# Design review: a helical minibinder against a bacterial phasin domain

The site on this bacterial phasin domain-containing protein posed a problem of mixed chemistry. Its long, mostly helical surface carried methionines, phenylalanines, leucines and valines, interspersed with serines, threonines, glutamines and charged residues. A binder had to cover the nonpolar patches without leaving the polar groups between them stripped of water and unpaired.

Target sequence: MNASVMGNLEDFQSMGKDNVDAMVQSSKILTKGMEDLTRAFFDLAQNSVEQSVAVSQAMLKAKTLKEVTDMQNDLVKKSFDQFVAEGTKLSELSVKVANDAAEPLTSRMNEVASRFSASA

Starting binder, 93 residues: DEERRENKKSIVENREKARKYMKAQLDYHEKQLDEAEAADDDDDDDDDDDDDVGVVVIGFLKLLRIAAKLLIFLVDYFFDIQSTINDFLGLLA

The two are predicted to dock like this:
């Protein structure tokens, strides 16, 4: 290789480029993952609103407090069950996106740490 | 670059579609609440159960309106995160 100044410049530029490339790759993964999360949440919100509209229409026709209370309890139970199921899916997707986005950054951190250990 | 511009266009378009949908649903909830309040004021039934039912229904419809507004805020929040990450990608390029 080059003179020590030239070799150090190439190593420094390569290291900086690798760090930027890892950030770009992580950001691309995160961008796609956030698109998926946004779509999943909007689908959940859309379904929840549609359920509430249907229950609201039925409640306007109810004639007894027992009928209204039963409908409210049913909606609350269905909403809770749906929240748990969809919340679990969103949580699992979030963890996957975070792990996938972190991987290029973790690899760079390990590479940098390995270089410090080797020079020690 | 072109990918960042296309992503930003897509985010803006999808956000506007979502806003229109949720606004239409919020308007529908407001209309139902107005109808429920008008029916309660008319007193066209003498049944005491109807009076109690009307109060409970109106209260629940108000809660559903608040929930819908919260969902709209959360959907916008996710689009804001999506846009911010896309802008950050542009800064790295």
């Amino acid at each position: 290789m080059n003179a020590s100044v030239m070799g150090n410049l190439e190593d420094f530029q390569s290291m900086g480029k690798d760090n930027v490339d890892a950030m770009v790759q992580s950001s691309k993964i995160l961008t796609k993952g956030m698109e998926d999360l946004t779509r999943a949440f909007f689908d959940l919100a859309q379904n929840s609103v549609e359920q509430s509209v249907a229950v609201s229409q039925a409640m306007l026709k109810a004639k007894t407090l027992k009928e209204v209370t039963d409908m409210q309890n049913d909606l609350v139970k269905k909403s809770f069950d749906q929240f748990v199921a969809e919340g679990t899916k969103l949580s699992e997707l979030s963890v996957k996106v975070a792990n996938d986005a972190a991987e290029p950054l973790t690899s760079r951190m390990n590479e940098v740490a390995s270089r410090f250990s080797a020079s020690a | 670059d072109e990918e960042r511009r296309e992503n930003k266009k897509s985010i803006v378009e999808n956000r506007e579609k979502a806003r229109k949908y949720m606004k239409a649903q919020l308007d529908y909830h407001e209309k139902q609440l107005d109808e429920a309040e008008a029916a309660d004021d008319d007193d066209d039934d003498d049944d005491d159960d109807d009076d109690d039912v009307g109060v409970v229904v109106i209260g629940f419809l108000k809660l559903l309106r608040i929930a819908a507004k919260l969902l709209i805020f959360l959907v916008d929040y996710f689009f804001d995160i999506q846009s911010t990450i896309n802008d950050f990608l542009g800064l790295l390029a």

The binder began with two helices against the site. Helix 1 touched the target from F42 to Q57, while helix 2 ran along it from M23 to L75. All structures were models, and whether a swap strengthened, weakened or preserved binding was decided by computation, not experiment. Each design was made from, and compared with, the best one so far, called the working design. Swaps always refer to binder residues.

## 1. Q82A

Q82A was predicted to be strongly deleterious. The glutamine, on helix 2, had rested against target M34 and E35, and with alanine the binder could not be placed reliably. A lone methyl group probably lacked the reach and polar chemistry this spot required.

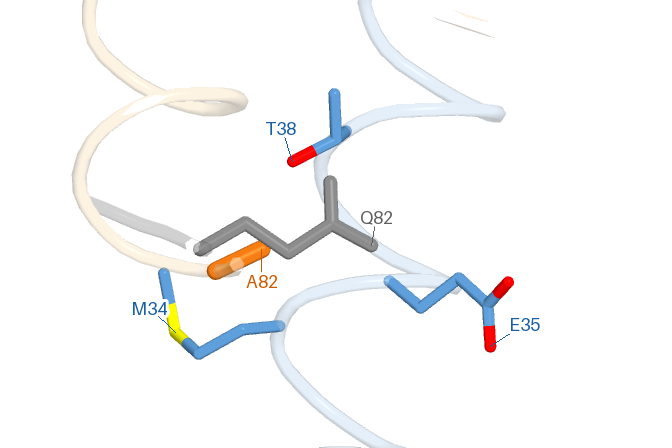
Q82A beside target M34, E35 and T38, with the old side chain in gray, the new one in orange and target residues in blue. The close-ups each come from a single predicted structure, whose polar contacts are dashed; only those that persist from model to model count as bonds in the text.

## 2. V57Q + F78S + L92Q

V57Q + F78S + L92Q was far inferior by the score. Along helix 2, V57 had contacted target M59 and V68, F78 had covered target T38 and F41, and L92 had met target M23 and V24. No dependable binding mode remained. Making three nonpolar contacts polar plausibly cost too much hydrophobic burial, though their separate shares were unknown.

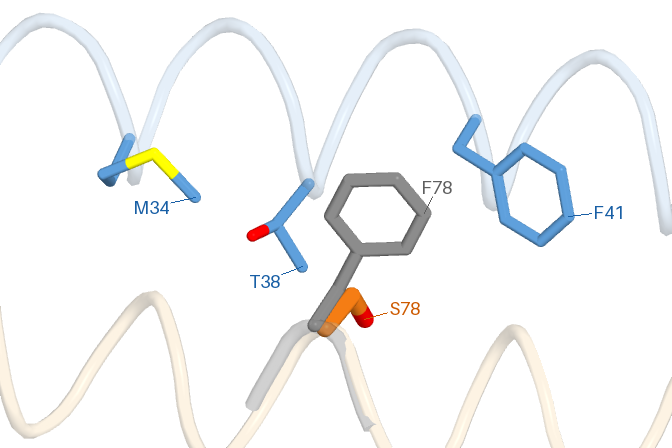
F78S with target M34, T38 and F41, the variant superimposed on the earlier design's pose.

## 3. Y21W

Y21W was predicted to be neutral and was not kept. On helix 1, the tyrosine had touched target F42 and Q46 and hydrogen-bonded to target E50. Tryptophan retained the first two contacts and added target V49, but gave up the bond. Binder H29 also lost hold of target S52 and V53, so gains and losses may have cancelled.

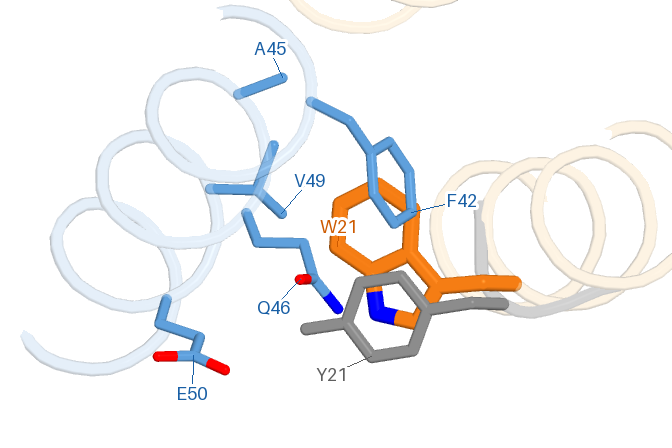
Y21W among target F42, A45, Q46, V49 and E50.

## 4. A18V + V56T

With A18V + V56T, the binder was predicted to bind more weakly, and its position became uncertain. A18, on helix 1, had sat against target F42, and V56, on helix 2, against target L65 and V68. Valine may have crowded the ring, or threonine may have brought a hydroxyl into a nonpolar patch; the pairing left both explanations open.

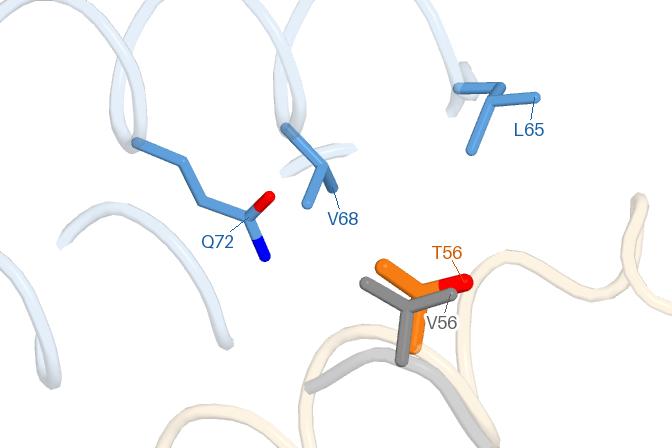
V56T near target L65, V68 and Q72.

## 5. F79Y

F79Y was predicted to be beneficial and entered the working design. Both rings lay against target T38 from helix 2, so the contacts did not explain the gain. A hydroxyl might simply have suited a ring edge exposed to water.

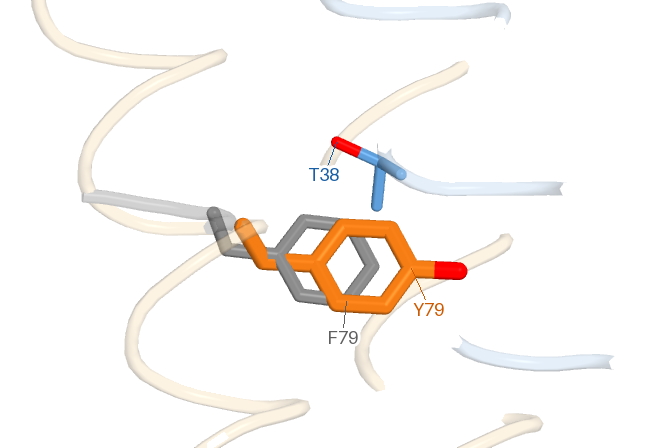
F79Y next to target T38.

## 6. E3N + F60I + L89F

The score put E3N + F60I + L89F far below the working design. E3, at the start of helix 1, had only grazed target K28. On helix 2, F60 had contacted target M59, Q72 and L75, and L89 had lain on target S27 and K28. The variant had no trustworthy pose. Reshaping the two packed side chains seemed a likelier cause than losing the marginal glutamate contact, but none was tested apart.

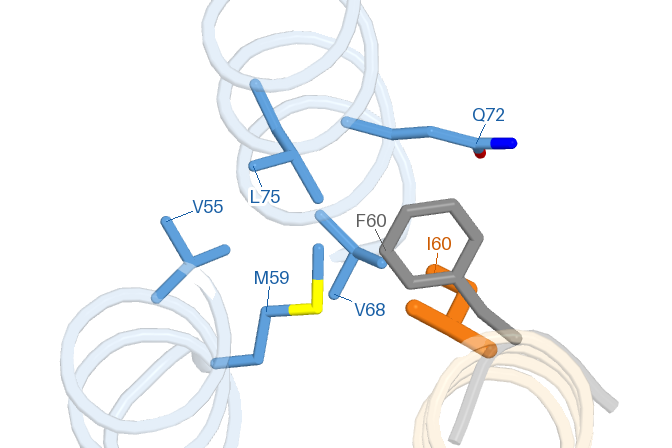
F60I among target V55, M59, V68, Q72 and L75.

## 7. I81Y

I81Y was predicted to bind much more weakly. The isoleucine on helix 2 had nestled against target M34, and the tyrosine variant could not be docked with confidence. A long, rigid ring with a polar tip was probably a poor substitute for a compact aliphatic group beside methionine.

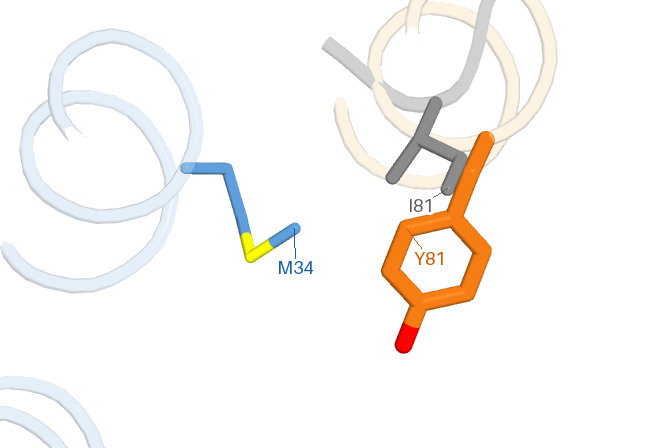
I81Y beside target M34.

## 8. Q82N

Q82N proved far inferior by the score. In the working design, Q82 touched target E35 and hydrogen-bonded to target T38; with asparagine, the complex was no longer well defined. The amide survived the swap but sat one methylene closer to the backbone. Together with Q82A, this suggested that reach mattered and polarity alone was insufficient.

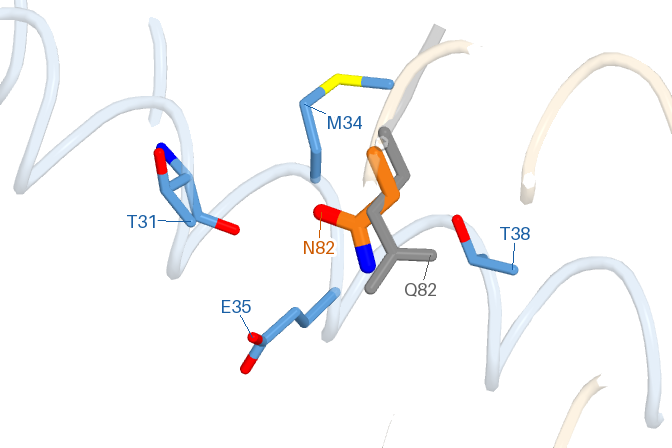
Q82N with target T31, M34, E35 and T38.

## 9. L92N

A deleterious effect was predicted for L92N. Near the end of helix 2, leucine had covered target M23 and V24, whereas asparagine made no lasting contact. Binder L89 also slipped off target K28. The small amide probably offered little to two nonpolar partners, loosening this end of the interface.

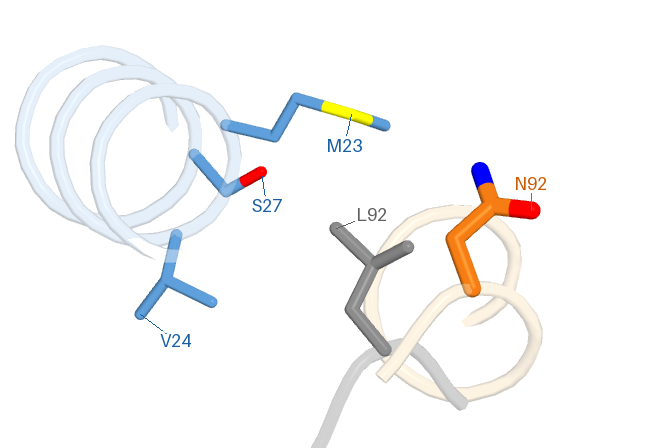
L92N near target M23, V24 and S27.

## 10. V75A + F78M

V75A + F78M was expected to bind far more weakly. On neighboring turns of helix 2, V75 had contacted target F41 and F42, and F78 target T38 and F41. The model found no convincing arrangement for the variant. Both replacements were nonpolar, which suggested that this aromatic patch needed volume and shape as well, although either swap could have caused the loss.

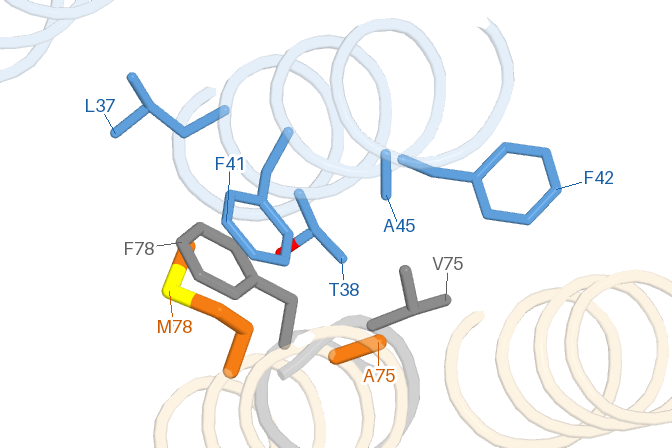
V75A + F78M facing target L37, T38, F41, F42 and A45.

## 11. Q32L + V53T

Q32L + V53T was superior by the score, and both swaps were carried forward. On helix 1, Q32 had touched only target L60; leucine also reached target S56 and Q57. On helix 2, V53 had rested on target T64 and L65, where a loop entered a helix. Threonine kept the L65 contact and hydrogen-bonded to that residue's backbone.

Elsewhere, the backbone of binder V56 bonded to target Q72 and binder F60 reached target V76, while binder H29 stopped packing against target S52. Broader nonpolar cover and a paired backbone group were both plausible benefits, but could not be separated.

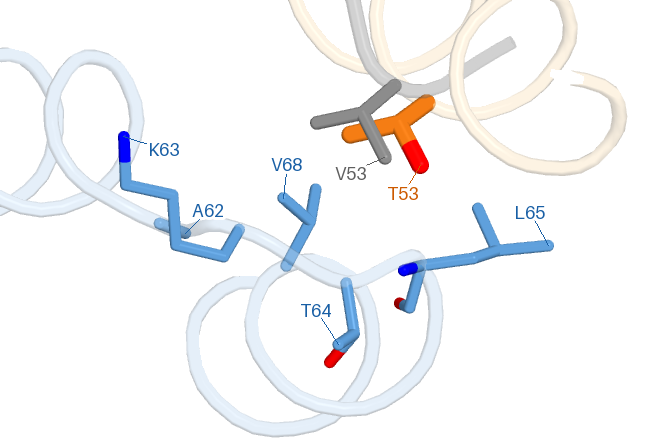
V53T beside target A62, K63, T64, L65 and V68.

## 12. F60Y

F60Y was predicted to weaken binding. Tyrosine kept the contacts with target M59, Q72 and L75 but lost target V76, and the bond from the binder's V56 backbone to target Q72 disappeared. The added hydroxyl gained no hydrogen bond to the target, so it may have lengthened an already bulky side chain for no return.

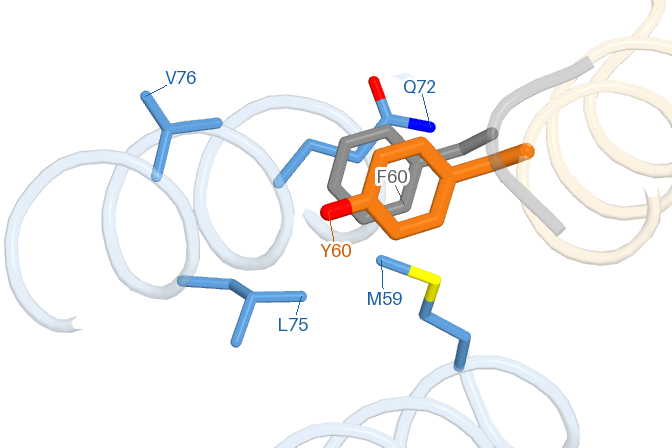
F60Y among target M59, Q72, L75 and V76.

## 13. Q82T

Q82T was predicted to be highly deleterious. Threonine still touched target M34 and E35 but lost glutamine's hydrogen bond to target T38. Three distant contacts also went: binder M22 with target V49, binder T53 with target L65, and binder F60 with target V76. A new salt bridge from binder E3 to target K28 did not compensate. Like alanine and asparagine, threonine was probably too short to do glutamine's job.

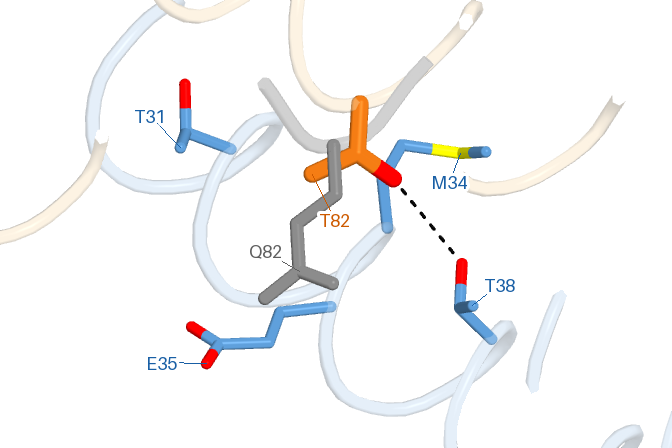
Q82T with target T31, M34, E35 and T38.

## 14. F60T

F60T was predicted to bind more tightly and joined the working design. Threonine gave up the ring's contacts with target L75 and V76, kept target M59 and hydrogen-bonded to target Q72. Binder H29, E35 and V56 gained contacts with target S52, L60 and V68, respectively, while binder L92 lost target V24.

The bond from the binder's V56 backbone vanished, as it had with F60Y, but this time the side chain supplied Q72 with a partner. A hydroxyl near the backbone, with less bulk, may have let the helices settle better.

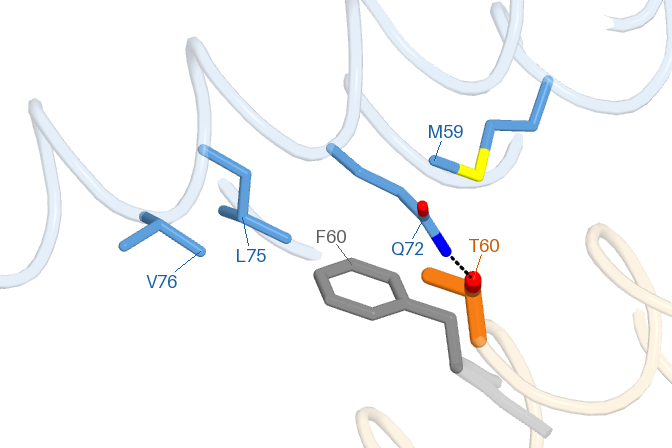
F60T among target M59, Q72, L75 and V76.

## 15. F78S

On its own, F78S was inferior by the score. Phenylalanine had covered target T38 and F41, and its backbone had hydrogen-bonded to T38. Serine only brushed those residues and the bond was gone, probably leaving the patch underfilled. The swap could thus have contributed to the larger loss in design 2, though the background differed.

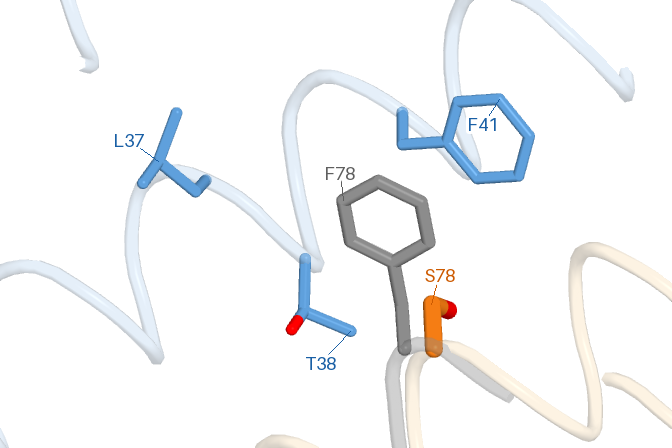
F78S facing target L37, T38 and F41.

## 16. S10R + Y21W + A68I

S10R + Y21W + A68I was predicted to be beneficial, and all three were kept. Neither S10 on helix 1 nor A68 on helix 2 had held a persistent target contact. Arginine now formed a salt bridge with target E35, and isoleucine reached target V49 and S52. W21 lay against target Q46, V49 and E50, without tyrosine's F42 contact or E50 hydrogen bond. Binder H29 left target S52 to bond with target S56, and binder M22 lost target V49.

Since Y21W alone had been neutral in an earlier background, the new charge pair and added packing were the likelier sources of the gain, but neither was isolated.

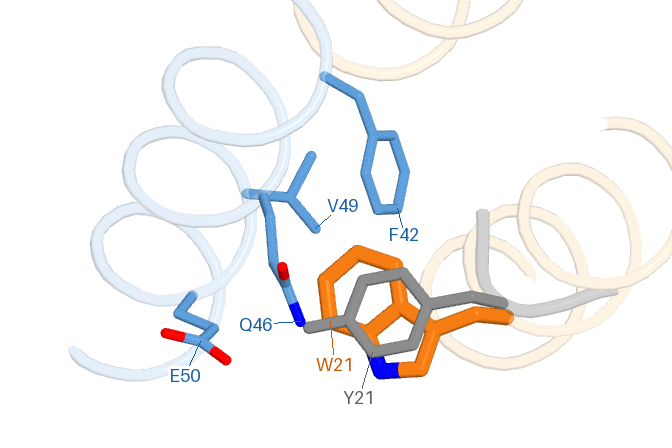
Y21W with target F42, Q46, V49 and E50.

## The resulting binder

Design 16 was the best overall, carrying S10R + Y21W + Q32L + V53T + F60T + A68I + F79Y. It was far superior to the start by the score, and its interface was modelled with confidence.

Final sequence: DEERRENKKRIVENREKARKWMKAQLDYHEKLLDEAEAADDDDDDDDDDDDDTGVVVIGTLKLLRIAIKLLIFLVDYFYDIQSTINDFLGLLA

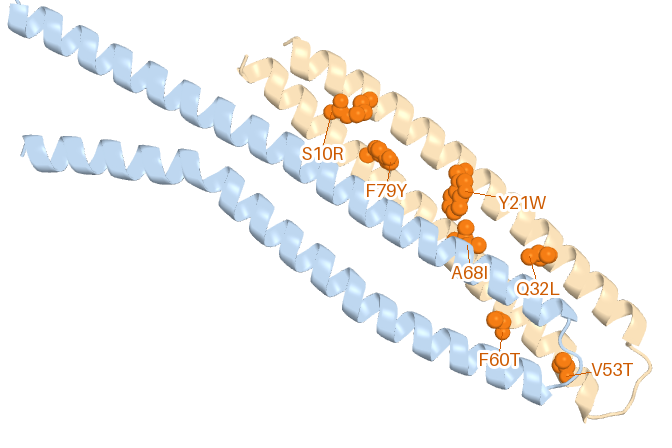
The whole final complex, with the target in pale blue, the binder in pale orange and side chains that differ from the start as orange spheres.

## What this target wants

The predictions favored a largely nonpolar helix 2 with a few well-placed polar groups. The clearest requirement was glutamine at binder position 82, spanning target M34, E35 and T38. Around it, they favored binder F78 over target T38 and F41, compact I81 against target M34, Y79 beside target T38, and L92 on target M23 and V24. Short side chains at 82, tyrosine at 81, serine at 78 and asparagine at 92 were the choices to avoid.

Toward the other end, the models preferred a small hydrogen-bonding side chain at binder position 60, with threonine pairing with target Q72; tyrosine there was worse than phenylalanine.

Other preferences rested on combined swaps and were less certain. These were binder T53 at the target's L65 backbone, aliphatic L32 and I68 filling out the contact from target V49 to L60, and R10 opposite target E35. Binder A18, V56, V57, V75 and L89 were changed only in losing combinations, so keeping them was the cautious choice. Throughout, the predictions favored side chains sized to their patch, and polar groups placed within reach of a partner.